Q: What surface does this minibinder cover on its target, an acylphosphatase-1-like protein from Polyphaga?

Target: MVNSKFCLLFVFLGLKLSENEKVSDMNSDDKLFSVKFEIYGRVQGVFFRKYTQSEATKLGVKGWCRNTDRDTVEGTLEGSKKRLNAMKHWLQTKGSPKSRIDRAVFQDEHEIEGFTFDGFTSRSTVLVSEFHRTNQLSHIFG

Starting binder: MSDEELEAMLREYMKLEGIEASEETIKKYFKQFLMLREEMKKQGHGNANAEDVLDPFFALVKILQQ

A: It covers two patches: the target's G45 to Y51, where aromatic rings adjoin positive charges, and a largely hydrophobic stretch from V126 to F141. All structures and outcomes here are computed predictions, with no binding measured.

Q: What does Y13→D + D55→W + L60→D do to the binder?

A: It ranks far worse, with no reliable pose. In the parent sequence, helix 1's Y13 lies against target F47 and K50, while helix 3's D55 pairs with K50 and L60 meets hydrophobic residues. Losing a salt bridge and burying charge probably both hurt.

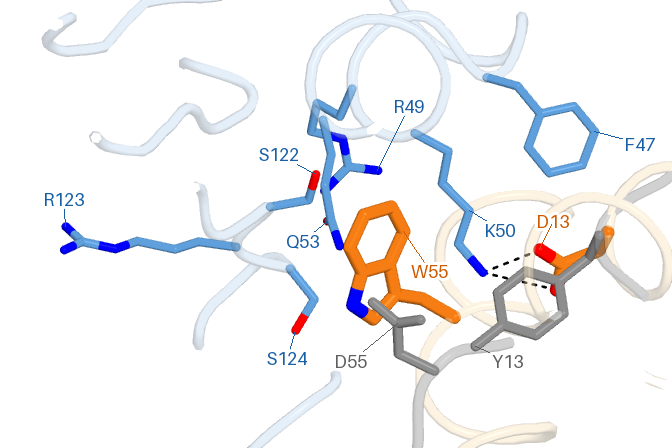
D55→W and Y13→D near target F47, R49 and K50, with old side chains gray, new ones orange and target residues blue. Throughout, dashed lines are the polar contacts of just the one model drawn; some don't hold up in repeat predictions, and the text doesn't count them.

Q: And A48→V + E51→K + L64→F?

A: This ranks worse, and its placement is uncertain. Loop residue A48 only grazes the target, and L64 meets target L137 and F141. Helix 3's E51 hydrogen-bonds to the target backbone from G45 to F47, a role lysine probably cannot fill.

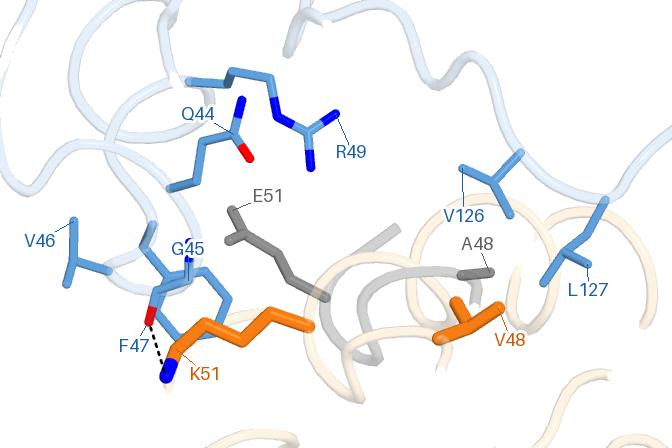
E51→K and A48→V near target G45, F47 and V126.

Q: What about E12→I + E39→N?

A: The candidate ranks far worse and docks unreliably. E12 in helix 1 rests on target F47, and E39 in helix 2 brushes target H139. These modest contacts leave the drop unexplained.

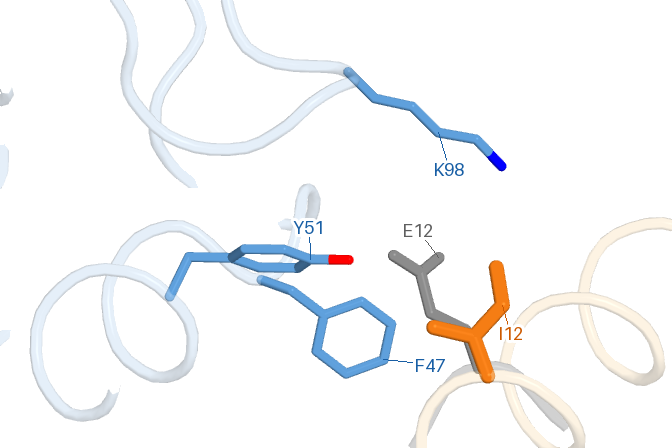
E12→I, overlaid on the parent sequence's pose, near target F47, Y51 and K98.

Q: How does M40→E + P56→A + L64→M fare?

A: It ranks better and becomes the parent sequence. Position 40 loses target V126 and F131, A56 touches the target less than proline did, and M64 keeps only target F141. Contacts don't explain the gain, but removing proline may steady helix 3.

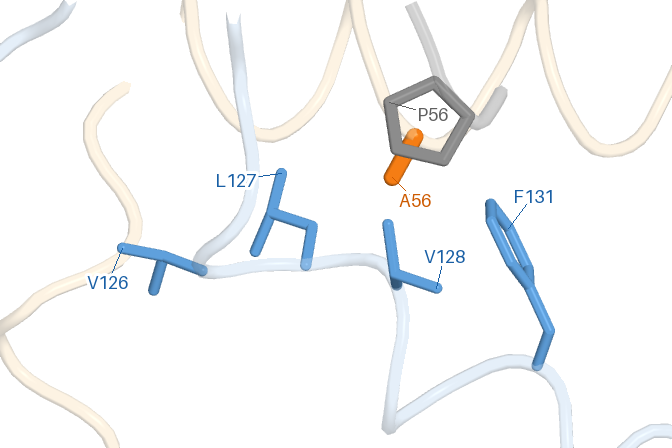
P56→A near target V126, V128 and F131.

Q: What follows from L16→S + E17→P + F57→L?

A: A far worse ranking, without a dependable pose. L16 covers target F47 and Y51, E17 pairs with target K50, and F57 meets target F141. Smaller side chains likely weaken that cover, and proline may distort helix 1.

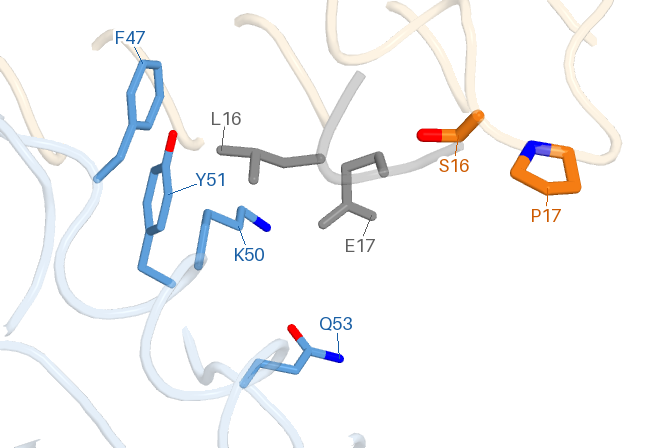
L16→S and E17→P, overlaid on the parent sequence's pose, near target F47, K50 and Y51.

Q: And D55→S + A56→V, in helix 3?

A: The pair is predicted to destabilize the complex. V56 gains hydrophobic contact with target V128 and F131, but serine gives up D55's salt bridges to target R49 and K50, probably the greater effect.

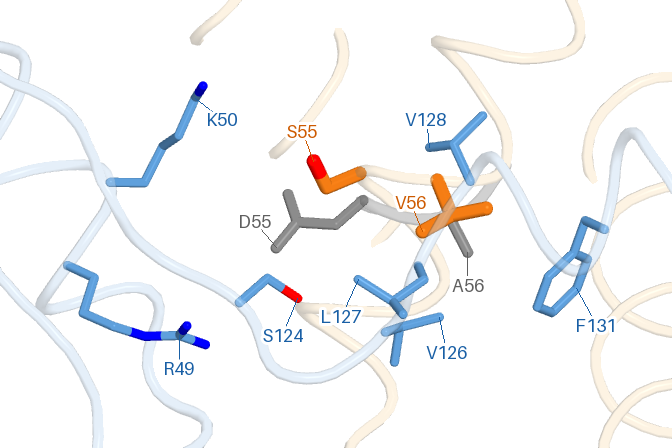
A56→V and D55→S near target R49, K50, V128 and F131.

Q: What of L54→E + F57→Y, in the same helix?

A: It ranks far worse, with no trustworthy pose. L54 sits against target F47, and F57 against target F141. Adding a charge and a hydroxyl may spoil these nonpolar contacts.

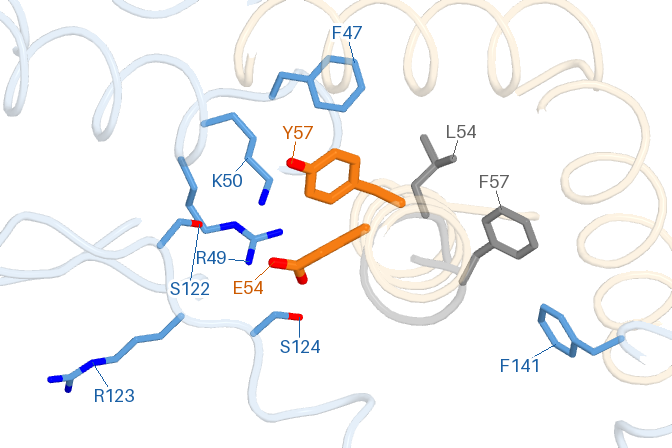
L54→E and F57→Y, overlaid on the parent sequence's pose, near target F47 and F141.

Q: What happens with E40→M + M64→L?

A: This is predicted to stabilize the complex and is carried forward. M40 in helix 2 regains target V126 and F131, while L64 keeps target F141. Only P56→A now differs from the start, so it accounts for the net gain.

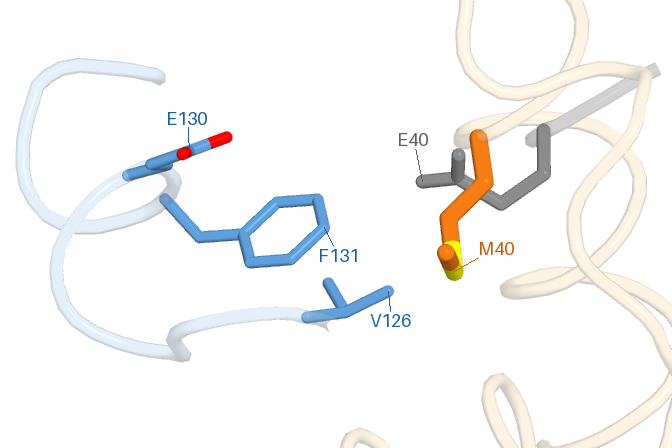
E40→M near target V126, E130 and F131.

Q: How about E17→W + Q32→E + A59→L?

A: That ranks far worse. W17 still touches target K50 but cannot form a salt bridge. In helix 2, E32 loses glutamine's hydrogen bond to the target's I140 backbone, plausibly because it lacks a donor. L59, like alanine, meets target V128.

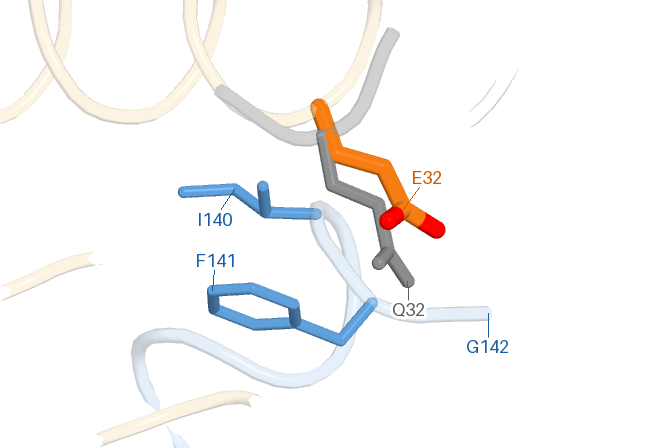
Q32→E near target I140 and F141.

Q: And L16→H + L64→I?

A: Strong destabilization is predicted. The more polar H16 leaves target F47 for K50, keeping Y51, and binder E51 loses backbone bonds to target G45 and V46. I64 retains target F141, so position 16 is the likelier cause.

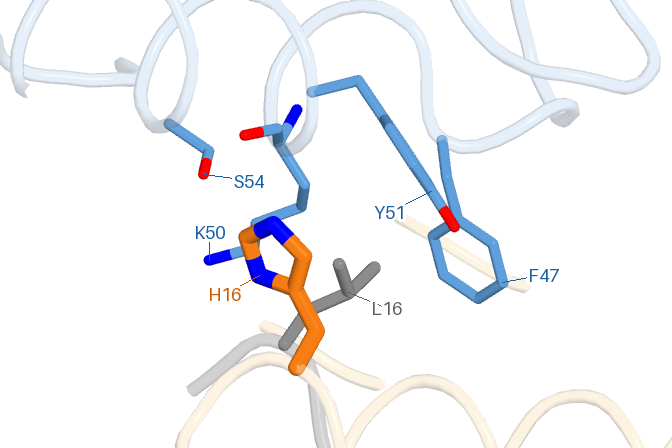
L16→H near target F47, K50 and Y51.

Q: Where does E17→K + M35→S + M40→Q rank?

A: Far worse than the parent sequence. K17 faces target K50 with a like charge, ending the salt bridge. In helix 2, S35 loses target H139 and Q40 loses target V126. New polar contacts elsewhere apparently cannot compensate.

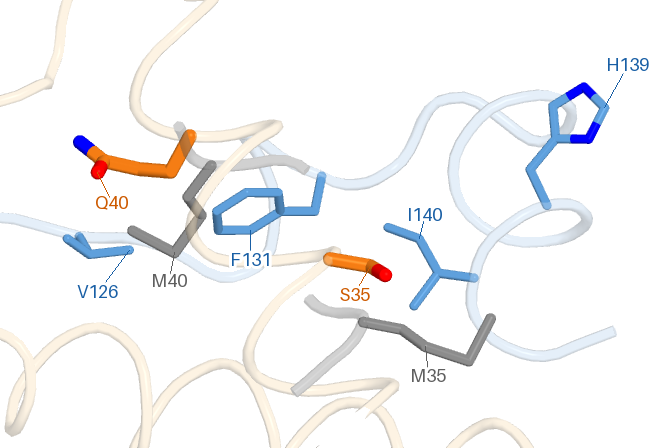
M40→Q and M35→S near target V126, F131, H139 and I140.

Q: What does L16→K + Q32→I + N49→K do?

A: It ranks far worse, leaving the pose unresolved. Lysine replaces the leucine on target F47 and Y51, isoleucine cannot make Q32's hydrogen bond, and loop residue N49 borders target G45. The added positive charge may also repel target R49 and K50.

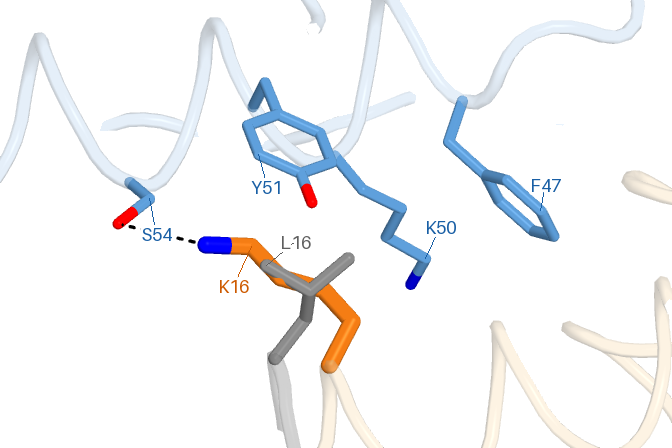
L16→K near target F47, K50 and Y51.

Q: And D52→N + L60→A + L64→I, all in helix 3?

A: Together they are predicted to destabilize the complex greatly. N52 turns a salt bridge with target R49 into a hydrogen bond. A60 loses target V128 and L137, probably leaving a gap, while I64 still meets target F141.

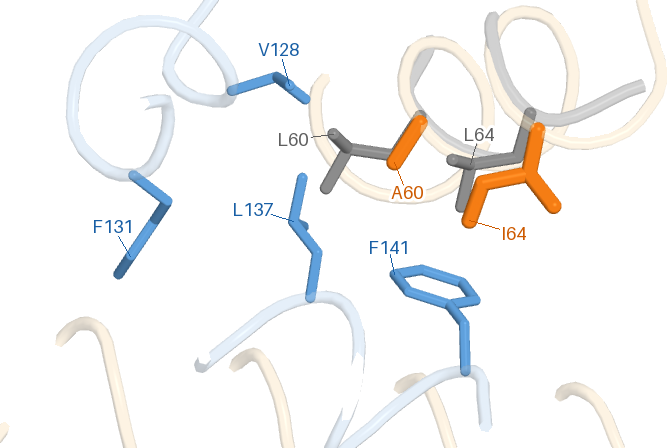
L60→A and L64→I near target V128, L137 and F141.

Q: What about Q43→S + D52→E + A56→V?

A: This ranks better and becomes the parent sequence. S43 in helix 2 draws back from target F131, and E52 trades target R49 for a hydrogen bond to target N67. V56 nestles against target V126, V128 and F131, this time with binder D55 intact. That fit may help, though no change is isolated.

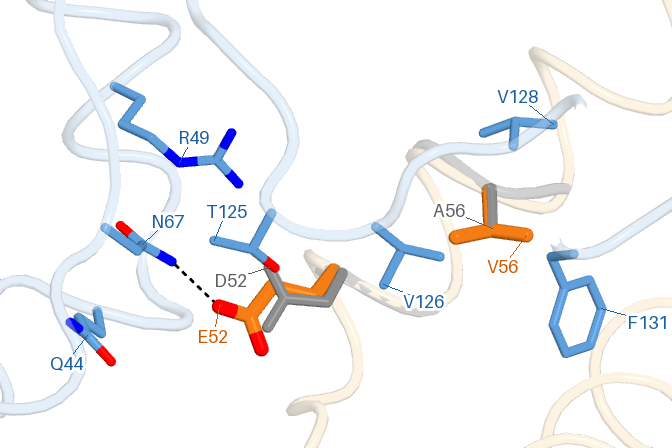
D52→E and A56→V near target R49, N67, V126 and F131.

Q: How does E12→G + E51→M fare?

A: It ranks far worse, and no convincing pose emerges. Glycine removes E12's hydrogen bond to target Y51 and may loosen helix 1. Methionine cannot reproduce E51's backbone bonds or its salt bridge with target R49.

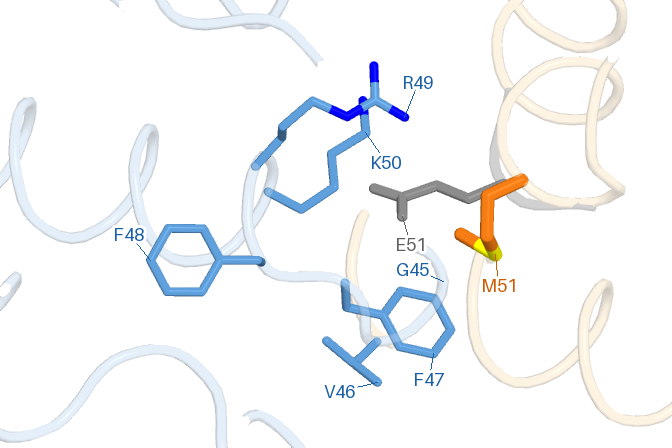
E51→M near target G45, V46, F47 and R49.

Q: And L16→F + E51→M + L64→N?

A: The ranking is far worse. F16 keeps leucine's partners, and the polar N64 still touches target F141. M51 lies against target G45 and F47 without glutamate's hydrogen bonds or salt bridge, suggesting that filling the space is insufficient.

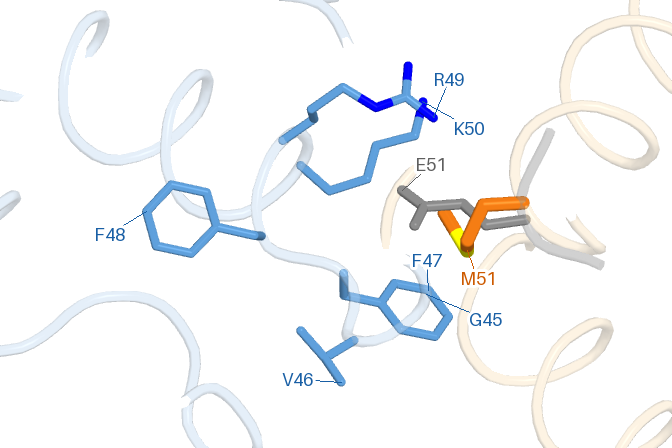
E51→M beside target G45, F47 and K50.

Q: What comes of L16→F + E52→F + I63→Q?

A: This candidate ranks worse. F16 loses target F47 here, and F52 exchanges the bond to target N67 for contact with V126; either could matter. Position 63 in helix 3 remains marginal to the interface.

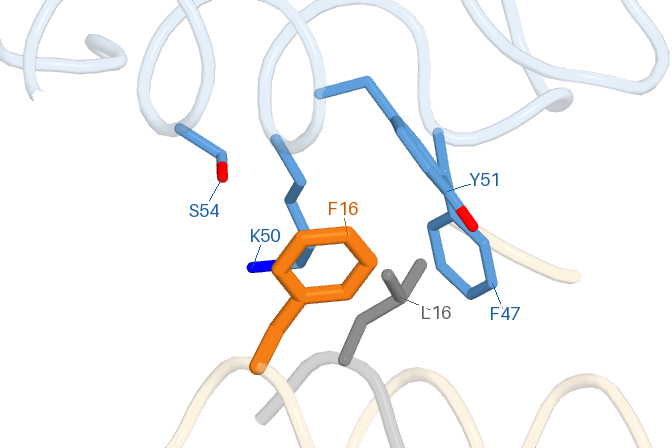
L16→F near target F47, K50 and Y51.

Q: What about E17→P + V56→I + L60→H?

A: The complex is predicted to be much less stable. P17 abandons target K50, and both I56 and H60 lose target V128. H60 also loses target F131, and its new hydrogen bond to target H132 seems a poor exchange.

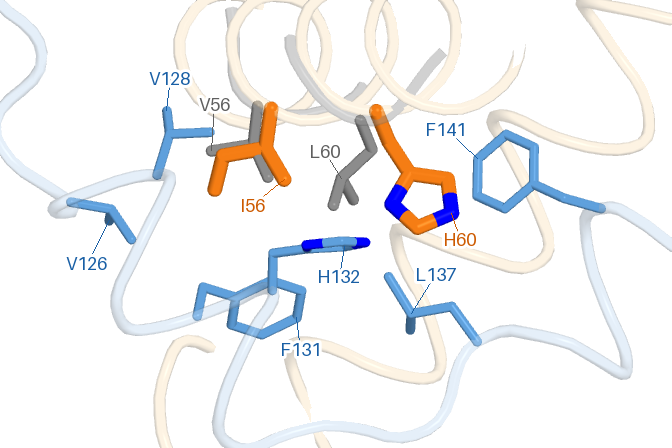
L60→H and V56→I near target V128, F131 and H132.

Q: And E51→R + F57→I?

A: It ranks far worse, with an uncertain pose. Arginine reverses the charge beside target R49 and cannot accept backbone hydrogen bonds as glutamate does. Isoleucine removes the ring that meets target F141.

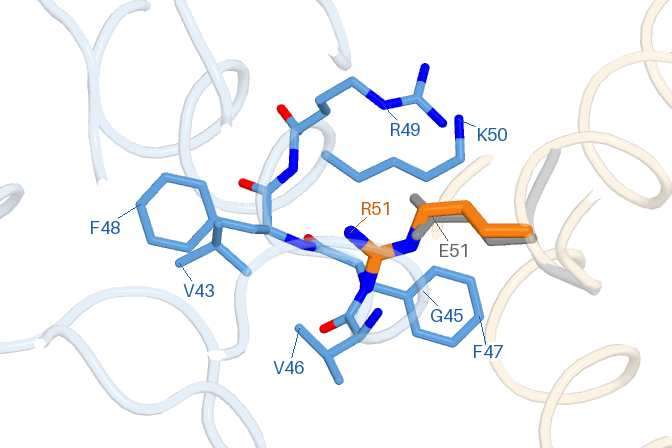
E51→R, overlaid on the parent sequence's pose, near target G45, F47 and R49.

Q: Which design is best overall?

A: The one carrying Q43→S + D52→E + P56→V relative to the start. It ranks far better than the starting binder, and its interface is predicted with confidence.

Final binder: MSDEELEAMLREYMKLEGIEASEETIKKYFKQFLMLREEMKKSGHGNANAEEVLDVFFALVKILQQ

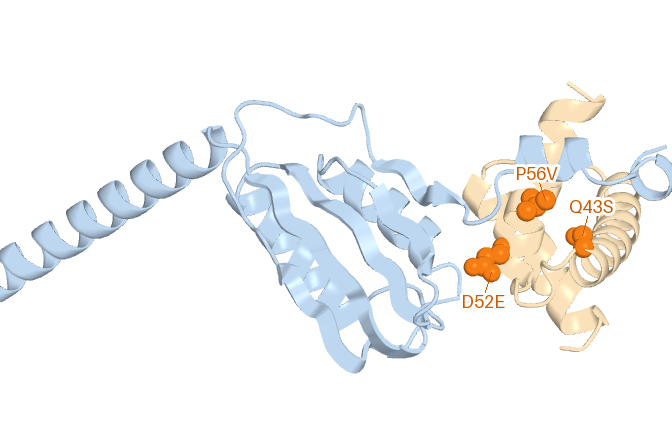
The final complex, target pale blue and binder pale orange, with side chains that differ from the start as orange spheres.

Q: What does this target want from a binder?

A: Most changes come in groups, so individual preferences are inferences. At the first patch, the predictions favor acidic side chains: binder E51 for the target's G45 to F47 backbone and R49, D55 for R49 and K50, and E17 for K50. Binder Y13, L16 and L54 supply nonpolar cover for target F47.

At the second patch, they favor a small nonpolar residue at binder position 56, with M40, F57, L60 and L64 covering the target's hydrophobic stretch. Binder Q32 adds a hydrogen bond to the target's I140 backbone.

They disfavor positive charge near target R49 and K50, proline at binder positions 17 and 56, and polar or undersized replacements for binder L16 and L60.